# Reading a nanobody interface against a HalOD1 protein

The target, a HalOD1 output domain-containing protein from Halegenticoccus soli: MTTEETPRESDPSRYRLRPFELPSEGVYFAVAAAKNCSPLELQPLDVAIDPDALDALFRSDRGAEALRLTFRYCGREVVVSPDEIRVCDRRAAEPEPVDD

The starting binder, a nanobody: EVQLVESGGGLVQAGGSLGLSCSASGLIVSLSSMGWYRQAPGKQREFVARIYRIGIKEYADTVKGRFTISRDNAKNTVYLQMNSLKPEDTAVYYCSSSSRSRRKYWGQGTLVTVSS

The predicted pose of the binder on its target:
Amino acid sequence: MTTEETPRESDPSRYRLRPFELPSEGVYFAVAAAKNCSPLELQPLDVAIDPDALDALFRSDRGAEALRLTFRYCGREVVVSPDEIRVCDRRAAEPEPVDD
Amino acid sequence: EVQLVESGGGLVQAGGSLGLSCSASGLIVSLSSMGWYRQAPGKQREFVARIYRIGIKEYADTVKGRFTISRDNAKNTVYLQMNSLKPEDTAVYYCSSSSRSRRKYWGQGTLVTVSS
Repeated sequence: MTTEETPRESDPSRYRLRPFELPSEGVYFAVAAAKNCSPLELQPLDVAIDPDALDALFRSDRGAEALRLTFRYCGREVVVSPDEIRVCDRRAAEPEPVDD
Repeated sequence: EVQLVESGGGLVQAGGSLGLSCSASGLIVSLSSMGWYRQAPGKQREFVARIYRIGIKEYADTVKGRFTISRDNAKNTVYLQMNSLKPEDTAVYYCSSSSRSRRKYWGQGTLVTVSS
């Protein structure tokens, strides 16, 4: 018997960065979509991460194809990659893993 | 070639207002993330305000409610309206542009001096 009574978290919201979009812009859109709100309602990104540093790290002219950055913002775990942003729905009671 | 040229700096009394402009060439302001940064003597350059391509505006806490960033796409120009100026706002103000594929572009700066 393969019982799946406990609801499983759906796939995290995935936001594909357009070629012209800065990662910081993408984070605003991705998190707003996951929270079903306007990006204008979100607290400023810089409370969670320096937007200039985030954008510099993921510049497309650097050729870093395996780069991943994870941080918390607006109560969600956000994972930035070169062409995608994932927003994980935090349903666990203890959302603070030490080694991530 | 990208050029950002700031103007509008000068001497102003505390409590006063001043408007800065940044004229851009070699890029399209409406398709770029634009920002204002400032550097006081002996200090690191610090963020003041930015306007994302999509229209979201961000401000440093120290200027929130007093400064307004805006843009005029037809003139390819970004503005910083500074109200209720304080002596600690004294700095060289720089316009900048971010793109996904390149380092930030910077203007030459315009000096704002706020006297008490």

The site on the target combines acidic residues (Glu21, Glu25, Asp46, Asp52, Asp55) with nonpolar and aromatic ones (Phe20, Leu22, Tyr28, Phe29, Pro39, Leu40). It spans helices and loops, and the nanobody meets it mainly through its CDR2 and CDR3 loops.

Every structure and binding outcome here is computed, and none is measured. Numbering runs sequentially along each chain, without an antibody scheme. Each swap is made in the binder, and each variant is compared with the parent sequence, the best design up to that point.

## 1. Positions 52, 99 and 102

Q: What is the expected effect of tyrosine 52 to asparagine, serine 99 to valine and arginine 102 to tyrosine?

A: Greatly diminished binding is expected, with no reliable model of the complex. In CDR2, Tyr52 lies against the target's Ser24, Glu25 and Tyr28, while the other two, in CDR3, only graze the target. Losing the broad ring is a plausible cause, though the swaps cannot be separated.

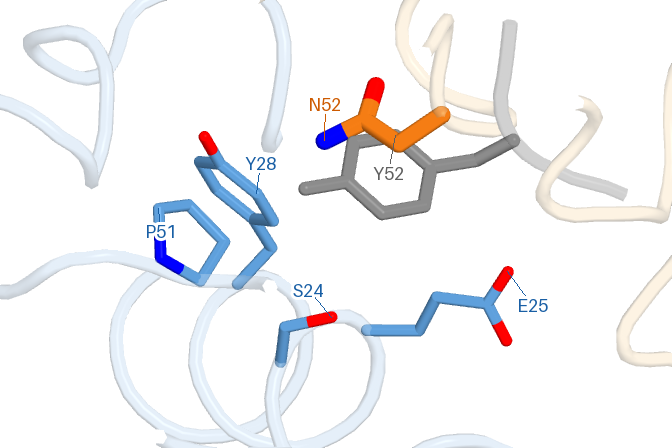
Tyrosine 52 to asparagine near target Ser24, Glu25, Tyr28 and Pro51, with the old side chain gray, the new one orange and target residues blue. Dashes in these pictures mark polar contacts in a single prediction; the discussion ignores those that don't recur across predictions.

## 2. Position 33

Q: What is the verdict on serine 33 to lysine?

A: Beneficial, by prediction. This CDR1 serine hardly reaches the target's Leu22. Lysine rests against that leucine, hydrogen-bonds to the target's Pro51 backbone and forms salt bridges with its Asp52 and Asp55. A long carbon stem with a positive tip seems well suited to a nonpolar spot bordered by acids. Lys33 is carried forward.

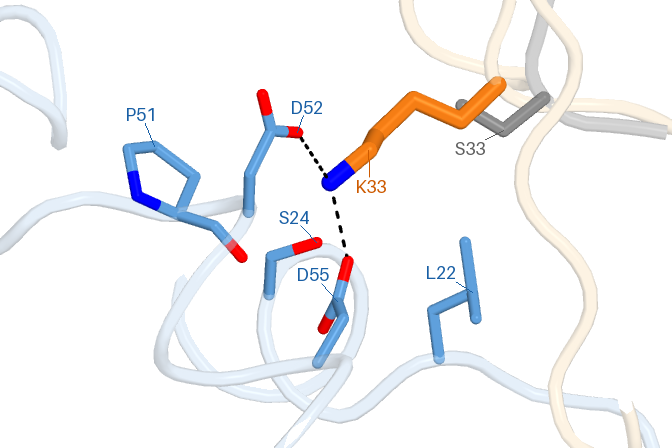
Serine 33 to lysine, with target Leu22, Ser24, Pro51, Asp52 and Asp55.

## 3. Position 58

Q: After glutamate 58 to lysine, does predicted binding go down?

A: Yes, steeply, and no trustworthy pose emerges. Glu58 in CDR2 sits near the target's Asp46, so reversing its charge might look attractive. But it also hydrogen-bonds to the target's Tyr28 and Leu45 backbone. Lysine's tip cannot accept hydrogen bonds, which may matter more than relieving the repulsion.

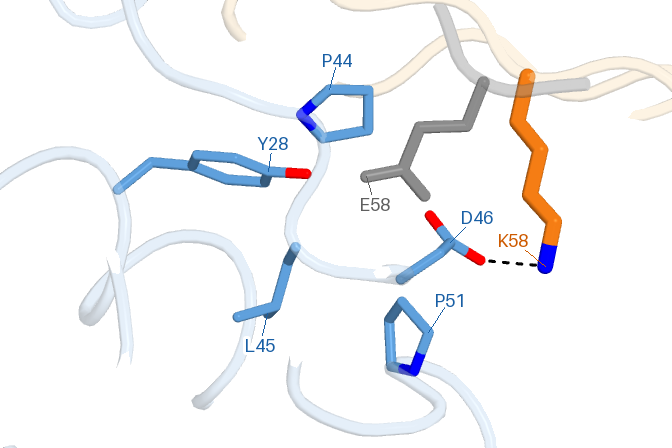
Glutamate 58 to lysine, with target Tyr28, Pro44, Leu45, Asp46 and Pro51.

## 4. Positions 33, 52 and 104

Q: With lysine 33 to alanine, tyrosine 52 to lysine and lysine 104 to arginine, does the variant bind less or more avidly?

A: Far less avidly, the prediction says, and its placement is uncertain. Alanine cannot make Lys33's salt bridges, and position 52 loses its ring against the target's Ser24 and Tyr28. Arginine at 104 in CDR3 keeps the charge that pairs with the target's Asp52, but its own effect is unknown.

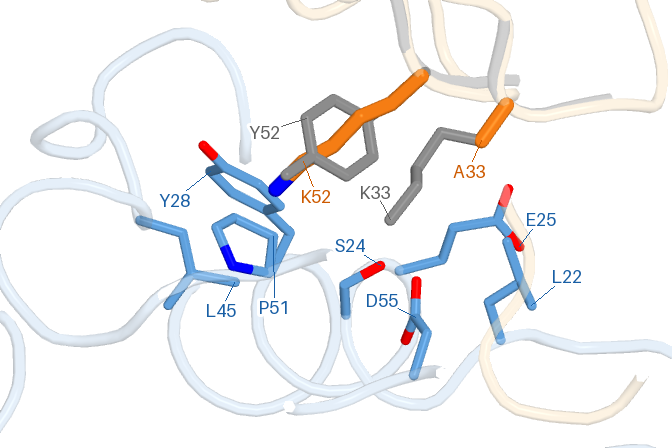
Lysine 33 to alanine and tyrosine 52 to lysine, laid onto the parent's pose near target Leu22, Ser24, Tyr28 and Asp55.

## 5. Positions 33, 50 and 58

Q: Do lysine 33 to valine, arginine 50 to valine and glutamate 58 to serine strengthen the hold?

A: No, predicted binding gets much weaker, with no dependable pose. Arg50 in CDR2 bridges to the target's Asp46 and Asp52, and Lys33 to its Asp52 and Asp55. Valines offer these acids no charge, and serine is probably too short for Glu58's hydrogen bonds. Any of these losses could contribute.

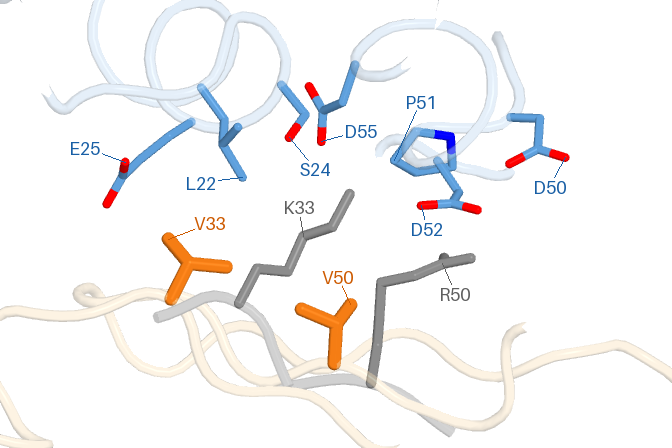
Lysine 33 to valine and arginine 50 to valine, with target Leu22, Pro51, Asp52 and Asp55.

## 6. Position 104

Q: What should we expect from lysine 104 to tyrosine?

A: Binding is expected to diminish sharply. Lys104 lies against the target's Asp52 and forms a salt bridge with it, whereas tyrosine finds no lasting contact. That aspartate appears to need a positive partner here, even with the binder's Lys33 and Arg50 nearby.

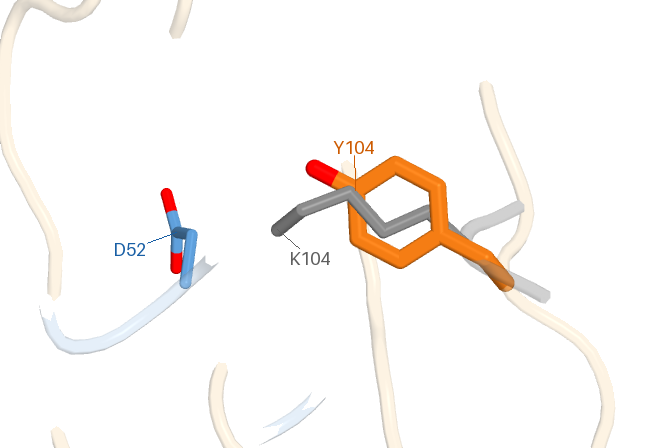
Lysine 104 to tyrosine, with target Asp52.

## 7. Positions 52, 100 and 103

Q: What is the verdict on tyrosine 52 to threonine, arginine 100 to glycine and arginine 103 to histidine?

A: Highly detrimental in the prediction, which cannot settle on a complex. Arg100 in CDR3 lies against the target's Phe20 and hydrogen-bonds to its Ser60 and the backbone of its Glu21 and Pro82. Glycine removes that side chain as threonine removes Tyr52's ring. Any relief of the repulsion between Arg103 and the target's Arg59 is masked.

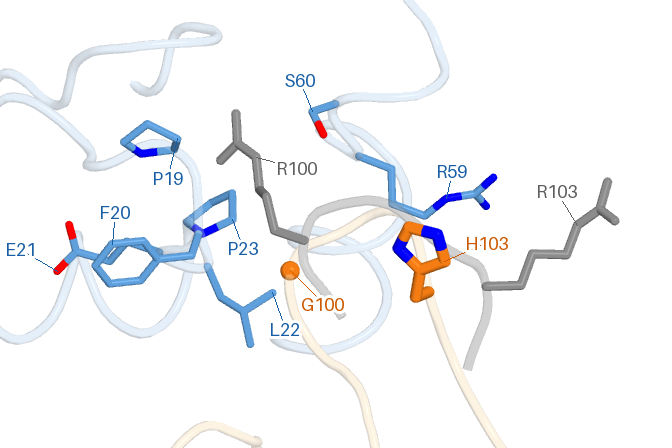
Arginine 100 to glycine and arginine 103 to histidine, laid onto the parent's pose near target Phe20, Glu21, Arg59 and Ser60.

## 8. Positions 53 and 56

Q: After arginine 53 to threonine and isoleucine 56 to valine, does predicted binding fall?

A: No, it rises. In CDR2, Arg53 gives up salt bridges to the target's Glu21 and Glu25, but threonine hydrogen-bonds to Glu25 through both side chain and backbone. Val56 keeps isoleucine's packing against the target's Tyr28, Pro39 and Leu40. The binder's Tyr52 also gains contact with Glu25, suggesting a closer fit. Both swaps are kept, with the credit undivided.

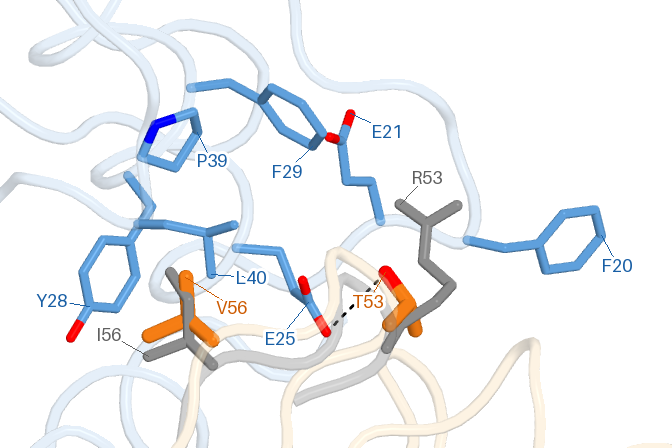
Arginine 53 to threonine and isoleucine 56 to valine, with target Glu21, Glu25, Tyr28, Pro39 and Leu40.

## 9. Positions 57, 101 and 103

Q: Do lysine 57 to arginine, serine 101 to aspartate and arginine 103 to lysine make binding less or more avid?

A: Less avid, as modelled. Position 57 makes no stable contact either way, Asp101 only brushes the target, and Lys103 escapes the repulsion from the target's Arg59. Meanwhile the binder's Arg100 loses backbone partners at target Glu21 and Phe58, and its Arg102 moves onto target residues 21 to 23. This CDR3 rearrangement may be the cost.

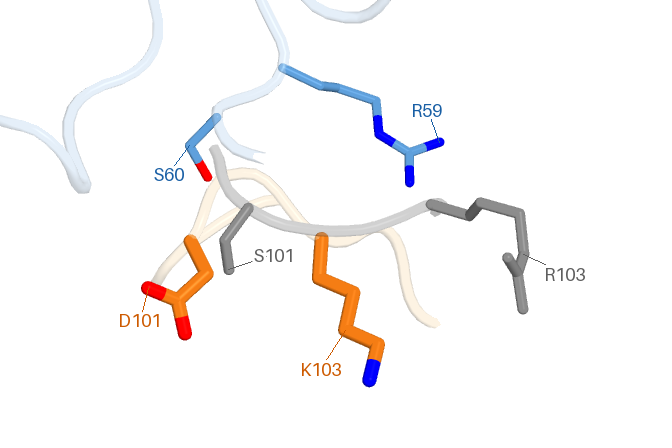
Serine 101 to aspartate and arginine 103 to lysine, with target Arg59 and Ser60.

## 10. Position 101

Q: Does serine 101 to aspartate, on its own, strengthen the hold?

A: No, predicted binding gets weaker. Serine lightly touches the target's Ser60 and Asp61, while aspartate has no steady partner, and the neighbouring Arg100 stops packing against the target's Glu21. An extra negative charge may sit poorly near this acidic surface, at least in this version of the loop.

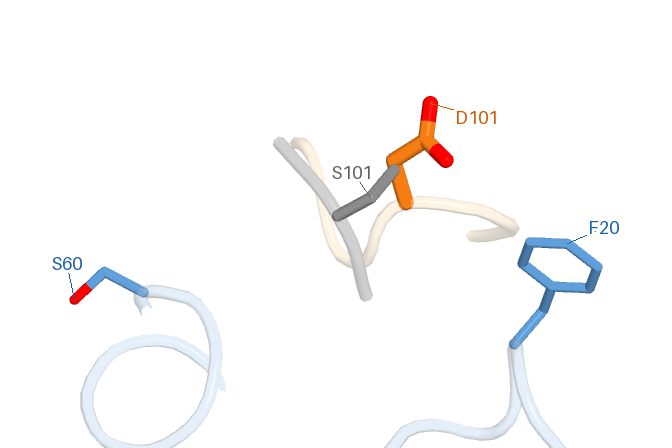
Serine 101 to aspartate, with target Phe20 and Ser60.

## 11. Positions 56 and 100

Q: What effect is expected from valine 56 to proline with arginine 100 to proline?

A: Much diminished binding is expected, and no credible pose is found. Proline restricts the backbone and lacks an amide hydrogen. It could disturb both Val56's packing on the target's Tyr28, Pro39 and Leu40 and Arg100's network, which includes a backbone-to-backbone bond with the target's Ser60.

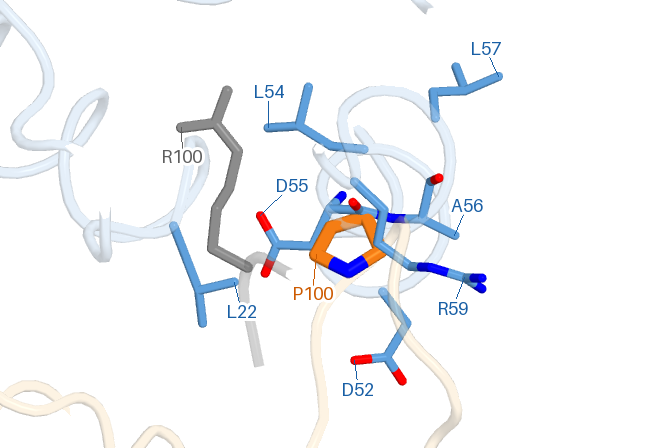
Arginine 100 to proline, laid onto the parent's pose near target Leu22, Asp55, Leu57 and Arg59.

## 12. Positions 54, 98 and 100

Q: And the verdict on isoleucine 54 to arginine, serine 98 to alanine and arginine 100 to methionine?

A: Very detrimental, by prediction, with no convincing complex. Ile54 in CDR2 nestles against the target's Tyr28, Phe29 and Pro39, an unlikely home for a charge. Methionine is long but lacks Arg100's hydrogen-bonding tip. Ser98 scarcely meets the target, so the other two swaps are the likelier causes.

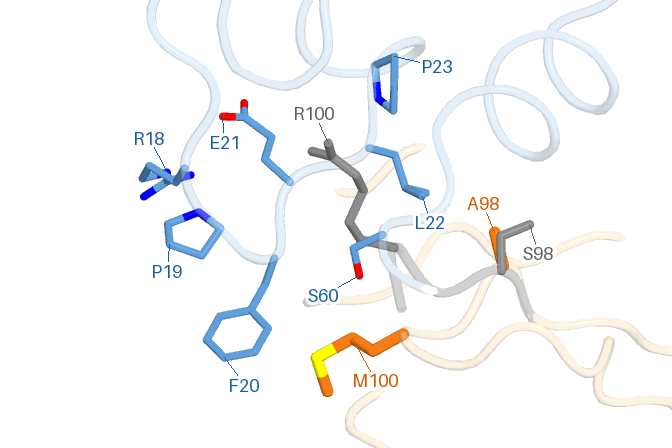
Arginine 100 to methionine and serine 98 to alanine, laid onto the parent's pose near target Phe20, Glu21, Leu22 and Ser60.

## 13. Positions 99, 101 and 103

Q: After serine 99 to histidine, serine 101 to aspartate and arginine 103 to lysine, does predicted binding go down?

A: No, it goes up, and all three swaps are kept. Asp101 now rests against the target's Phe20, and Lys103 skims the target's Arg59 without arginine's close repulsion, although Lys33 loses its bridge to the target's Asp52. Since Asp101 and Lys103 also appear in variant 9, His99 may help by shaping CDR3. It is never tested alone, however, and its faint contacts with the target's Leu22 and Arg59 do not explain the gain.

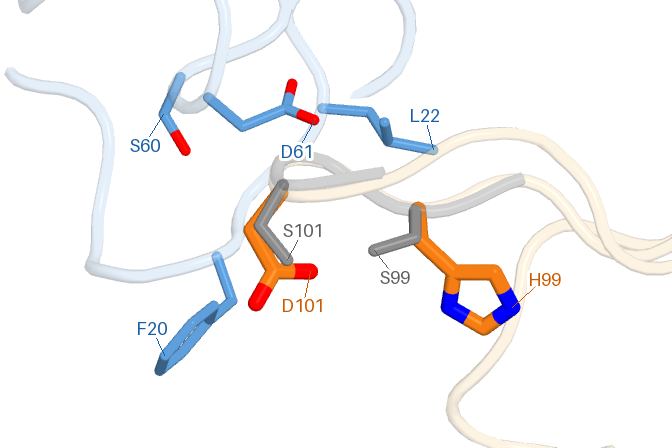
Serine 101 to aspartate and serine 99 to histidine, with target Phe20, Leu22, Ser60 and Asp61.

## 14. Position 103

Q: Does the lysine 103 to glutamine variant bind less or more avidly than the parent sequence?

A: Much less avidly, in the model. Both residues only graze the target's Arg59, so direct contacts do not explain it. Elsewhere, the binder's Tyr37, Val56 and Arg100 lose packing against target Asp52, Pro39 and Leu22, respectively. The positive charge may help indirectly against this acidic target.

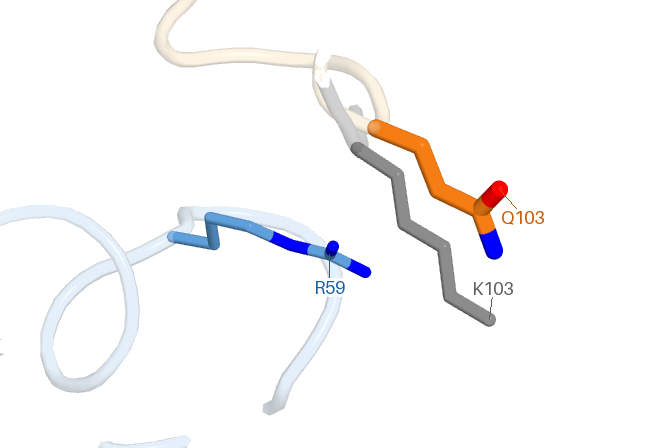
Lysine 103 to glutamine, with target Arg59.

## 15. Positions 33 and 103

Q: Do lysine 33 to alanine and lysine 103 to proline strengthen the hold?

A: No, predicted binding is far weaker and the pose unresolved. Alanine cannot reproduce Lys33's reach across the target's Leu22 to its Ser24 and Asp55. Proline removes another positive charge and may distort CDR3. Either swap could be responsible.

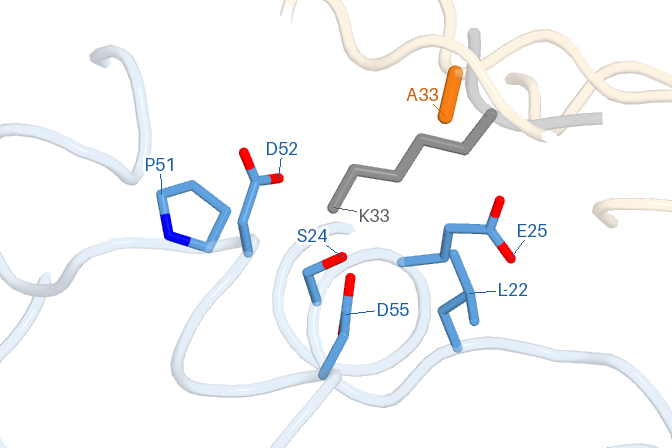
Lysine 33 to alanine, with target Leu22, Ser24, Asp52 and Asp55.

## 16. Positions 101 and 102

Q: What do we expect from aspartate 101 to arginine with arginine 102 to tyrosine?

A: Binding is expected to diminish. Position 101 leaves the target's Phe20 for its Arg59 and Asp61, while position 102 stays peripheral. The binder's Arg100 loses packing against target Glu21 and a hydrogen bond to target Ser60, which may outweigh the new contacts.

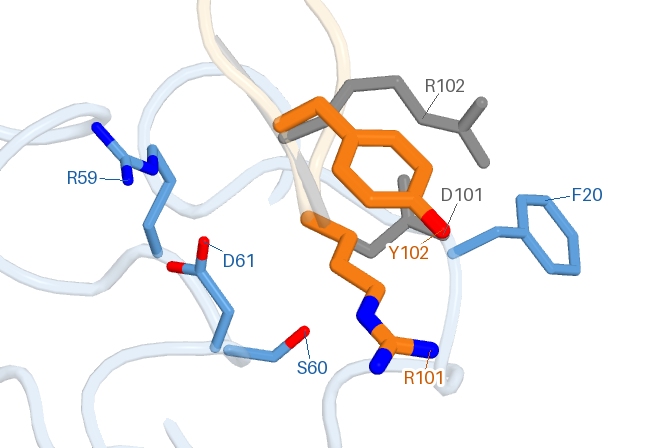
Aspartate 101 to arginine and arginine 102 to tyrosine, with target Phe20, Arg59, Ser60 and Asp61.

## 17. Position 53

Q: What is the verdict on threonine 53 to arginine?

A: Strongly detrimental, by prediction. Salt bridges to the target's Glu21 and Glu25 return, but threonine's close hydrogen bonding and packing with Glu25 go. The binder's Arg100 also loses packing against target Glu21 and Leu22. This lone reversal suggests that compact threonine fits better than a long, oppositely charged residue, and that it contributes to the gain in variant 8.

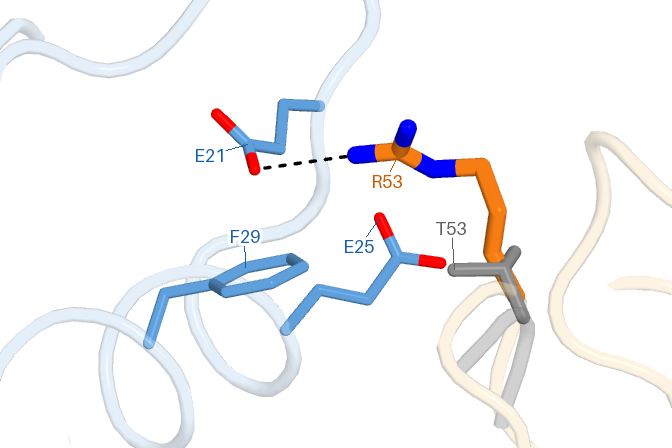
Threonine 53 to arginine, with target Glu21, Glu25 and Phe29.

## What this target wants

The best design overall is variant 13: EVQLVESGGGLVQAGGSLGLSCSASGLIVSLSKMGWYRQAPGKQREFVARIYTIGVKEYADTVKGRFTISRDNAKNTVYLQMNSLKPEDTAVYYCSSSHRDRKKYWGQGTLVTVSS

It carries Lys33, Thr53, Val56, His99, Asp101 and Lys103. It is predicted to bind far better than the starting nanobody, and its interface is modelled with confidence.

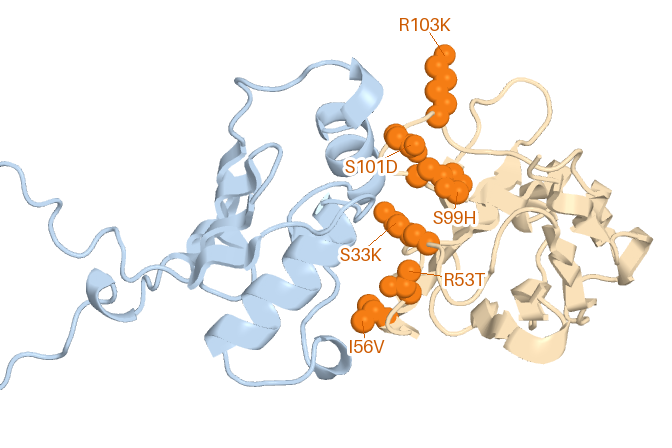
The final complex, with the target pale blue, the binder pale orange and side chains that differ from the start as orange spheres.

The predictions favor positive binder residues facing the target's Asp52 and Asp55: Lys33, Arg50 and Lys104, joined by a hydrogen bond from framework Tyr37. In CDR2, they favor small, polar Thr53 against the target's Glu25, and Glu58 as a hydrogen-bond partner for the target's Tyr28 and nearby backbone.

They also favor keeping the binder's aromatic Tyr52 and nonpolar Ile54 and Val56 around the target's Tyr28, and its Arg100 anchored to the target's backbone, though these positions are only changed in combination. In CDR3, lysine at 103 is preferred to glutamine, and Asp101 is favored only alongside His99 and Lys103.

The predictions argue against removing the charge at 104, against disturbing Arg100 or its surroundings, and against adding positive charge merely because an acid is near, as at binder positions 53 and 58.